The surface in question is a patch of strands and loops on an archaeal protein annotated as photosystem reaction center subunit H. A nanobody covers it, lying across an aromatic and hydrophobic center, a polar loop on one side and an acidic turn on the other.

Target sequence: MIKMLDEISRFSNMQVYTNQGVQLGTVENVVLDVTNSKVDALYISGTNPILVEDSVNLNVPYRWIQAVGDIIILKYFPGKVALKKETEEKVEEE

Starting nanobody: EVQLVESGGGLVQPGGSLRLSCAASGREGLIKFMGWFRQAPGQEREFVALIGWRNDDQDYSDSAKGRFTISRDNAKNTVYLQMNSLKPEDTGVYFCAAMVNPSSGDNYWGQGTQVTVSS

Structure prediction before any mutation:
């Protein structure tokens, strides 16, 4: 019998895209809420400098995820993340 | 290099249906996923539906779930979006996207097809 559960290691190296289809980065690790036995966040590295100033690594809350297959689509991302300032909205191209 | 051509957009009344098509050509073997995104006037582009190129794993946005169906015809290198029970808020330009080698971050986009839902 194949269990319907999945391994946390499956998330490693998945590409992450914003709700607009822009590549955000790659999952490096998974942050767990061990008290409640659930995934709390994905730790994203190799972040896209268009979206993330200085390409800093990010924790993305798991609740922002829309789809998980061989790639991850977020349902929400605040546009542009800056180190010490509010995120600037990236202007989308048509 | 992948080229994508959308078709099937048009004007439809609320409650109506449309079927969008996206034909892929060029180096289709690179495709991992195909999907649909849409952009309404004055809004950012948003995810609608996704399907795997080698399997039928599918996912939908909350607004599409239950009304839209994504499918694939491998013989034609084409994906479809069947849109039922259309609402005015579904109005926008629908873009087909091909997600290829994820490590390079390359996405390919079509030019878009207009869908207008209006009385």
């Amino acid at each position: 019998m194949i269990k319907m559960l999945d391994e946390i290691s499956r998330f490693s190296n998945m590409q992450v895209y914003t709700n607009q289809g822009v590549q955000l980065g790659t999952v490096e690790n998974v942050v767990l809420d061990v008290t409640n036995s659930k995934v709390d966040a994905l730790y994203i590295s190799g972040t896209n400098p268009i979206l993330v100033e200085d390409s800093v690594n990010l924790n993305v809350p798991y609740r922002w995820i829309q789809a998980v297959g061989d790639i991850i689509i977020l349902k929400y991302f605040p546009g542009k993340v800056a180190l010490k300032k509010e995120t600037e909205e990236k202007v989308e191209e048509e | 290099e992948v080229q994508l051509v959308e078709s099937g957009g048009g004007l439809v009344q609320p409650g109506g249906s449309l079927r969008l098509s996206c034909a892929a050509s060029g180096r289709e073997g690179l495709i991992k996923f195909m999907g649909w995104f849409r952009q309404a006037p004055g809004q950012e582009r948003e995810f609608v539906a996704l399907i795997g190129w080698r399997n039928d794993d599918q996912d939908y946005s909350d607004s599409a779930k239950g009304r839209f169906t994504i499918s694939r015809d491998n013989a034609k290198n084409t994906v479809y979006l069947q849109m039922n029970s259309l609402k005015p808020e579904d109005t926008g330009v629908y873009f087909c996207a091909a997600m290829v080698n994820p490590s390079s971050g390359d996405n390919y986009w079509g030019q878009g097809t207009q869908v207008t839902v209006s009385s």

Numbering runs sequentially along each chain and follows no antibody scheme. All the structures are models, and every verdict on binding is a prediction from a modeled interface, with nothing measured.

At the start, the binder's framework residues F37, E44, R45 and F47 hold the target's N19–G21 loop. Binder F33, L50 and M99 gather around target I71, while CDR3 reaches target Q15, Y17 and Q23. Each step changes the running best, initially this design, and is compared with it.

Does D106->K retain, exceed or fall short of the predicted binding of the running best? It falls short. The aspartate, in CDR3, only grazes target Q23, and with lysine the model cannot place the binder reliably. So light a contact does not explain the loss, though reversing the charge may disturb the loop.

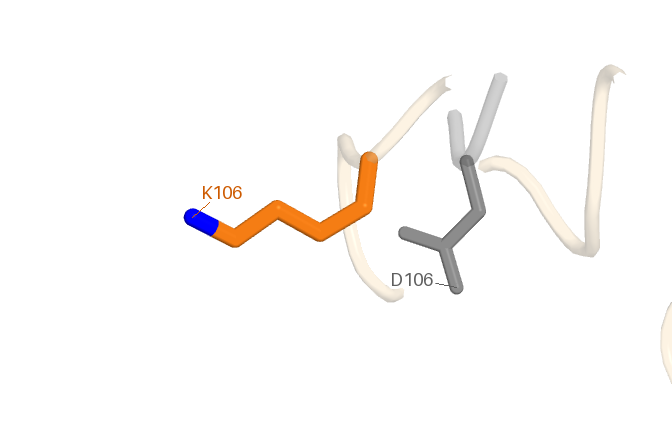
The binder's D106->K, with the old side chain gray and the new one orange; target residues, blue in these close-ups, are too distant to be drawn here. Throughout, dashed lines are the polar contacts of just the one model drawn; the text counts only contacts that most of the models share.

Are L50->Y, S103->F and N107->Y together positive, negative or null for predicted affinity? Negative, most likely. Binder L50 in CDR2 rests on target I71. In CDR3, S103 brushes target Q15, and N107 lies against target Y17 and hydrogen-bonds to the backbone of G21. The variant has no dependable pose. The new rings may crowd the interface, but none can be singled out.

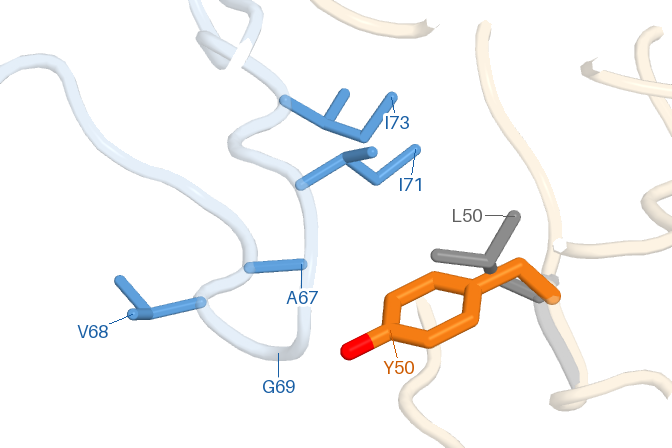
L50->Y near target A67, V68, G69, I71 and I73, with the variant laid onto the earlier design's pose.

Is D59->S predicted to make the binder stick better? Yes, modeled binding improves, and this becomes the running best. The CDR2 aspartate presses on target A67, whereas serine only skims A67 and G69. Binder F37 also loses its packing on target N19, and the backbone of binder Y60 its bond to target Q66. Since contact decreases, the benefit plausibly comes from removing a negative charge beside a nonpolar patch and the acidic target D70.

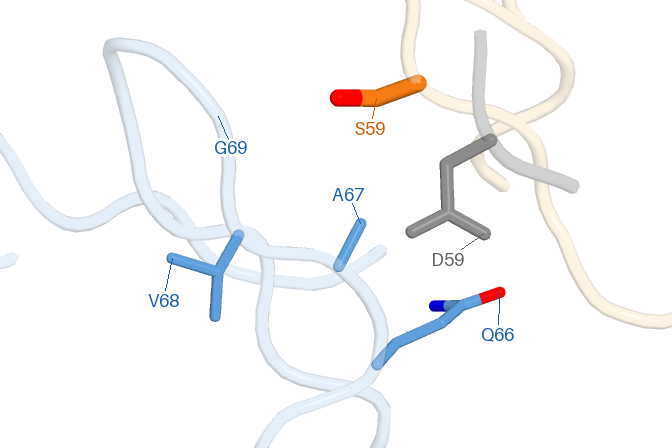
D59->S beside target Q66, A67, V68 and G69.

With M99->T in the binder, would the modeled complex be more or less stable? Much less stable. In the running best, this CDR3 methionine lies against target Y17, and with threonine no trustworthy pose emerges. A short, branched side chain probably cannot span the distance to that ring.

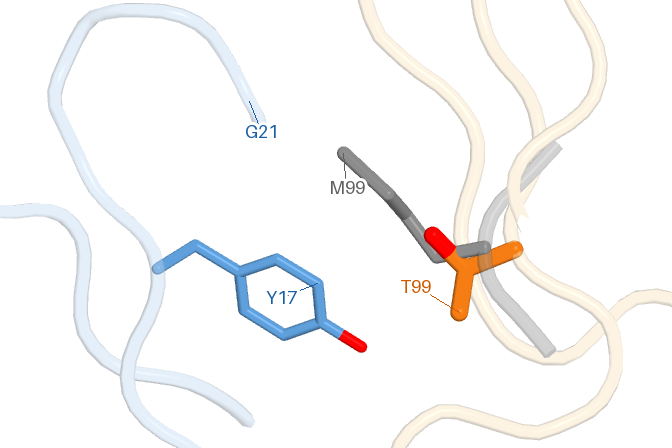
M99->T with target Y17 and G21.

Is the version with N55->S, D57->Y and P102->E expected to be a better binder? No, it is predicted to be far poorer. In CDR2, N55 hydrogen-bonds to target D70, while D57 sits against target G69 and D70 and bonds to the D70 backbone despite their like charges. P102 in CDR3 leans on target Q15 and Q23. The variant's placement is uncertain, and a lost bond, added bulk or a loosened loop could each be responsible.

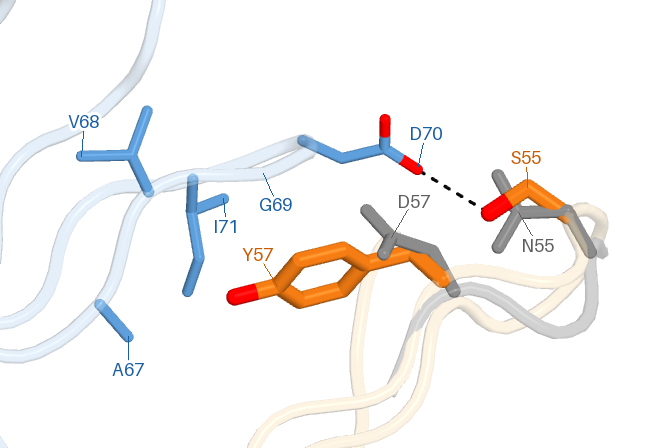
D57->Y and N55->S near target A67, V68, G69, D70 and I71.

Is the combination of D57->S, M99->K and G105->F predicted to be affinity-enhancing, affinity-reducing or neutral? Affinity-enhancing, and all three swaps are carried forward. Serine at 57 keeps the bond to the backbone of target D70, also bonds to its side chain, and ends the pairing of like charges. Lysine at 99 lies along target Y17 as methionine did, and adds a hydrogen bond to Q23. In CDR3, G105 has no steady contact, but phenylalanine there spreads over target Q23, T47, N48 and P49. Binder P102 also trades packing on target Q15 for a bond from its backbone. Each swap makes chemical sense, but the credit belongs to the group.

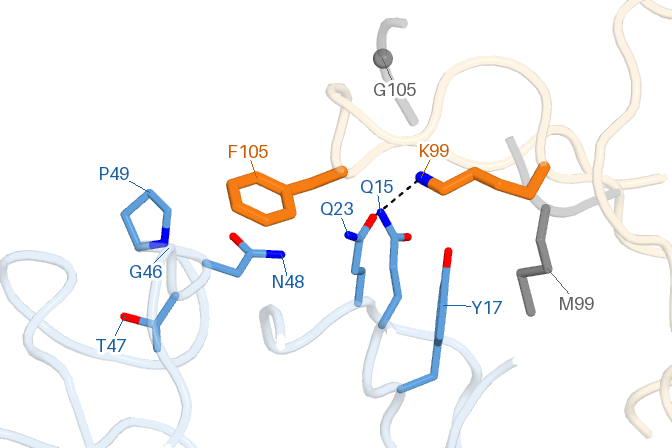
M99->K and G105->F among target Q15, Y17, Q23, G46, T47, N48 and P49.

How does predicted binding with Q58->S, S59->D and P102->T compare with the running best? It falls short. Position 58 in CDR2 makes no lasting contact either way. Aspartate at 59 skims target A67 through G69, as serine does, but also comes near D70. Threonine at 102 loses the proline's backbone bond to target Q15. Binder L50 gains target I73, yet the returning charge or the lost bond may outweigh that.

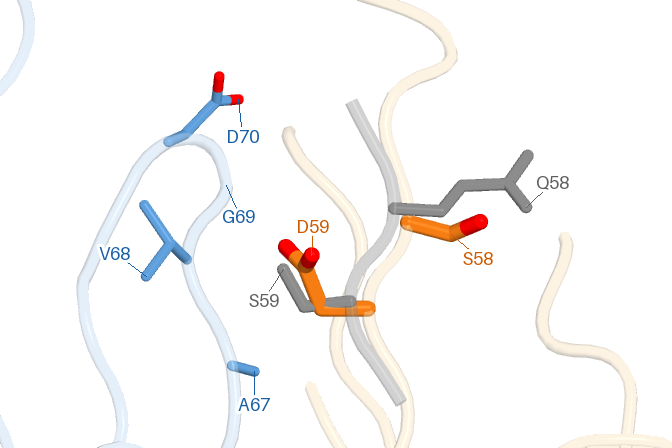
S59->D and Q58->S near target A67, V68, G69 and D70.

How should S59->D alone be rated for predicted affinity? Strongly negative, most likely. Aspartate settles onto target A67, which serine hardly reaches, while binder E44 loses its bond to target Q20 and binder P102 its bond to target Q15. This supports the inference that an acid is costly here, even when it makes closer contact.

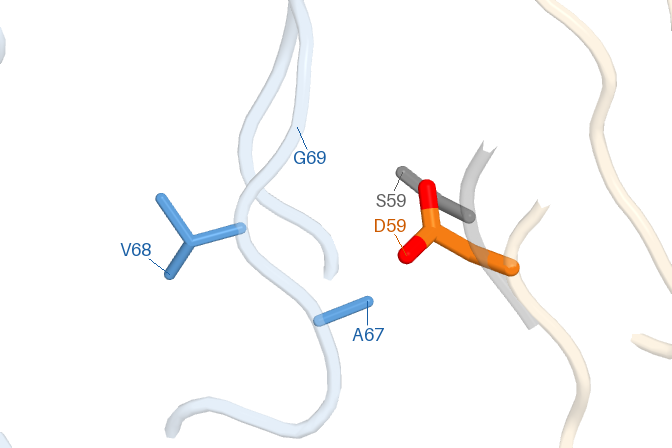
S59->D beside target A67, V68 and G69.

Would N107->Q improve the binder's modeled grip? No, it stays roughly where it is, and the swap is not kept. Asparagine bonds to the backbone of target G21. The longer glutamine does so too, while reaching target Y17 and the backbone of Q23. Its extra flexibility may offset the extra contact.

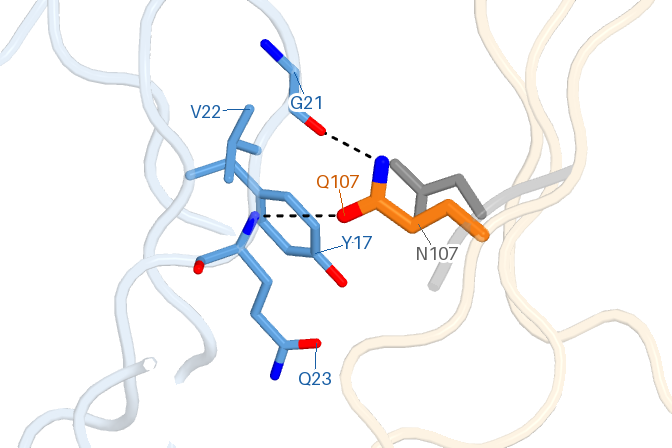
N107->Q with target Y17, G21, V22 and Q23.

Does K32->F make the predicted complex more or less stable? It is about equally stable, so the running best stands. Neither side chain at this CDR1 position touches the target consistently, and a ring presumably adds little without a surface to lie on.

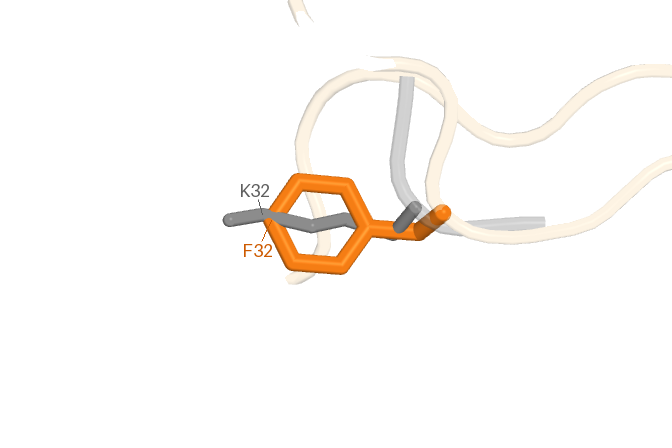
K32->F, with no target residue near enough to be drawn.

Do F33->N, S57->H and S59->W give a better predicted binder? No, a much poorer one. Binder F33 in CDR1 covers target I71, S57 bonds to target D70, and S59 sits lightly by target A67 through G69. The model finds no convincing arrangement for the variant. Stripping a hydrophobic contact and enlarging the serines could both hurt, and this step cannot separate them.

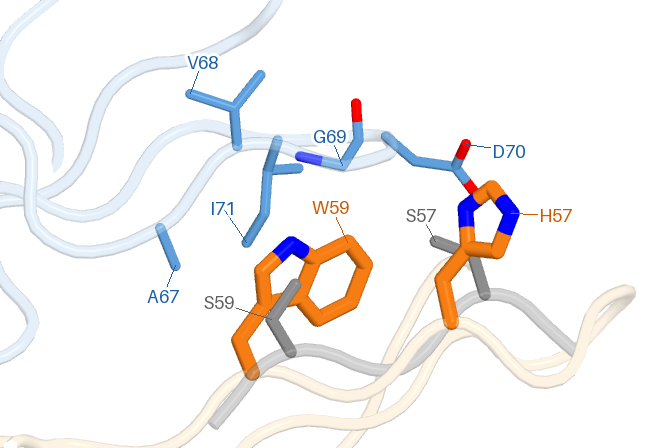
S59->W and S57->H near target A67, V68, G69, D70 and I71.

How would the trio G52->M, S59->D and F105->I be classed for predicted affinity? As strongly affinity-reducing. Methionine at 52 in CDR2 rests on target D70, which glycine scarcely meets, and aspartate again presses on target A67. Isoleucine at 105 merely grazes target Q23 and N48, giving up the ring's broad coverage. Binder K32 gains a bond to target Q15 as P102 loses its own, and binder L50 reaches target I73. Because S59->D alone is already very costly, the other swaps cannot be judged.

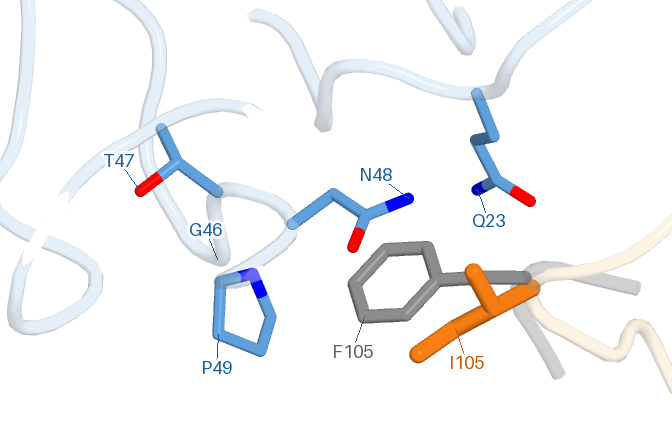
F105->I with target Q23, G46, T47, N48 and P49.

Does K99->W match, beat or trail the running best in modeled binding? It trails by a wide margin. Tryptophan still contacts target Y17 but loses the lysine's hydrogen bond to Q23. Taken with methionine and threonine, this suggests that the site suits a long, slender, flexible side chain.

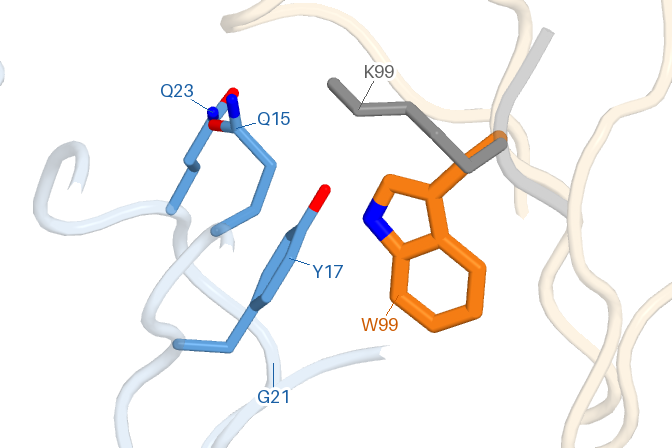
K99->W among target Q15, Y17, G21 and Q23.

Is S104->K positive, negative or null for computed affinity? Null, most likely, and serine stays. Both residues at this CDR3 position just brush target Q23. The backbone of binder P102 gains a bond to Q23, with no evident benefit.

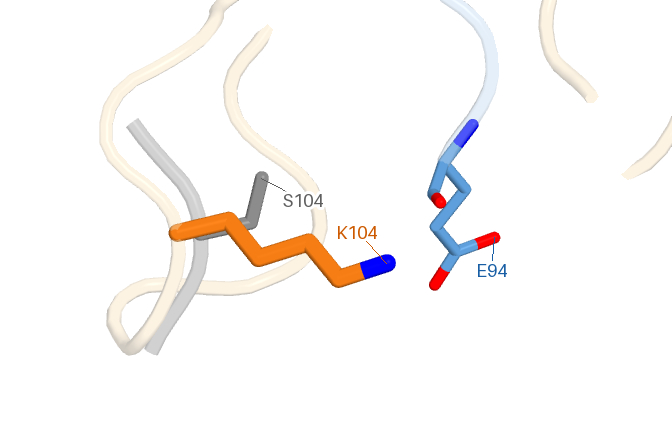
S104->K with target E94.

Should G52->T help the binder stick, by prediction? Yes, binding improves, and the variant becomes the running best. Threonine nestles against target D70, where glycine offers almost nothing. Binder L50 now reaches target I73, although framework W109 leaves target G21. A compact side chain probably fills a gap here and may steady CDR2.

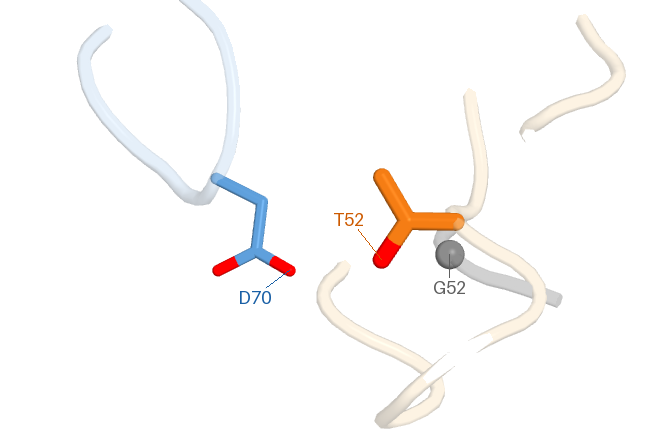
G52->T beside target D70.

With T52 in place, does S59->D leave the modeled complex more or less stable? Less stable. Serine's light touch on target A67 and G69 gives way to aspartate packed on A67, and binder K32 gains a bond to target Q15. Once again, added contact appears not to pay for the charge.

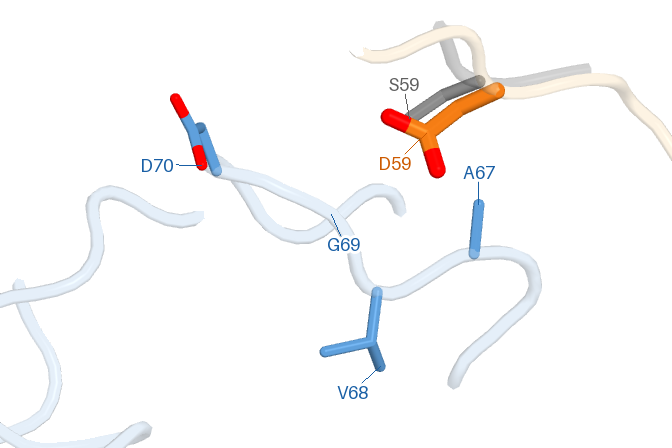
S59->D near target A67, V68, G69 and D70.

Is a design with F33->R, S57->Q and P102->V predicted to outdo the running best? No, it is far poorer. F33 lies on target Y17 and I71; arginine keeps I71 but bonds to Q15 and Y17. Serine at 57 by now only skims target G69 and D70, while glutamine rests on G69 and bonds to the D70 backbone. Valine moves the backbone bond of position 102 from target Q23 to Q15. Meanwhile, binder R45 loses its bond to target Q20, and K99 slips off target Y17. The new hydrogen bonds seem a poor exchange for packing around Y17, though no single swap can be blamed.

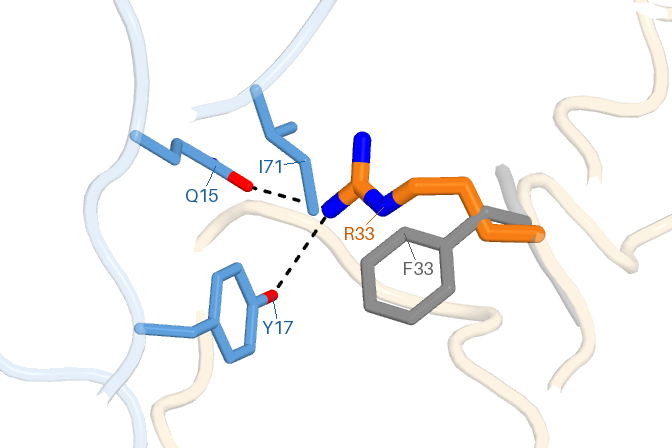
F33->R with target Q15, Y17 and I71.

Does S104->Y count as enhancing, reducing or neutral for predicted affinity? Affinity-reducing. Tyrosine touches target Q23 as faintly as serine does, and neighboring binder F105 loses contact with target T47. Since flexible lysine is tolerated here, the rigid ring may be nudging F105 out of place.

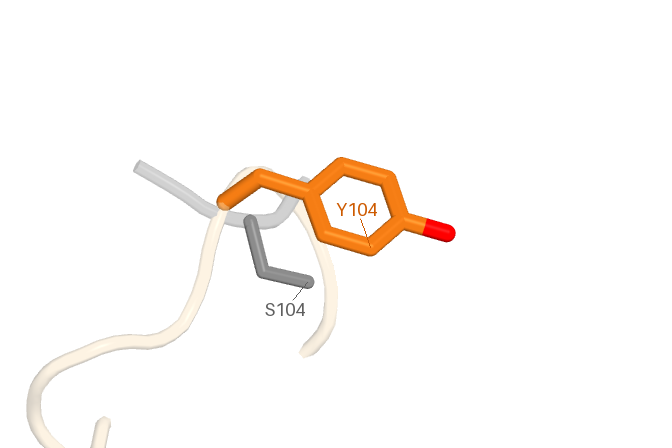
S104->Y, with no target residue close enough to be drawn.

The best design overall carries G52->T, D57->S, D59->S, M99->K and G105->F. It is predicted to bind far better than the starting nanobody, with moderate confidence in the modeled interface.

Final nanobody: EVQLVESGGGLVQPGGSLRLSCAASGREGLIKFMGWFRQAPGQEREFVALITWRNDSQSYSDSAKGRFTISRDNAKNTVYLQMNSLKPEDTGVYFCAAKVNPSSFDNYWGQGTQVTVSS

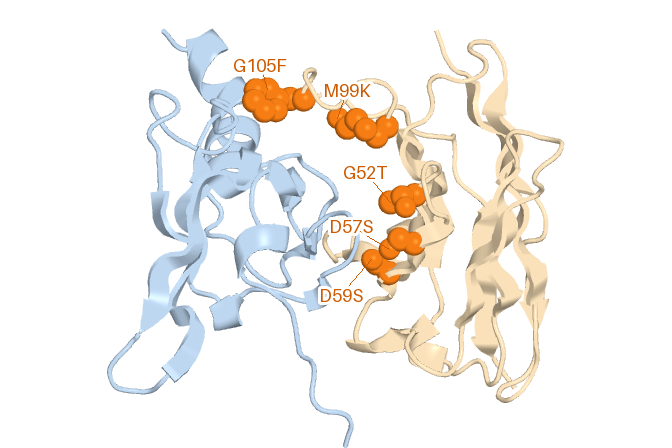
The whole final complex, with the target pale blue, the binder pale orange and the side chains that differ from the start as orange spheres.

So what does this target want? The predictions favor hydrophobic cover for its Y17, I71 and I73, supplied by binder F33, L50 and F47, and framework contacts to its N19–G21 loop through F37, E44, R45 and F47, most of them never varied. In CDR3, they favor a long, flexible side chain at 99 that lies along target Y17 and can bond to Q23, and an amide at 107 for the backbone of target G21. The best design also keeps proline at 102 and lays a ring at 105 over target Q23 and T47–P49, though neither is tested alone. Facing target A67 through D70, the predictions favor small, uncharged, polar residues: threonine at 52 and serine at 59 on direct evidence, asparagine at 55 and serine at 57 more tentatively.

They disfavor aspartate at 59, a short branched or bulky aromatic residue at 99, tyrosine at 104 and lysine at 106. Additional contacts alone are no assurance of stronger predicted binding.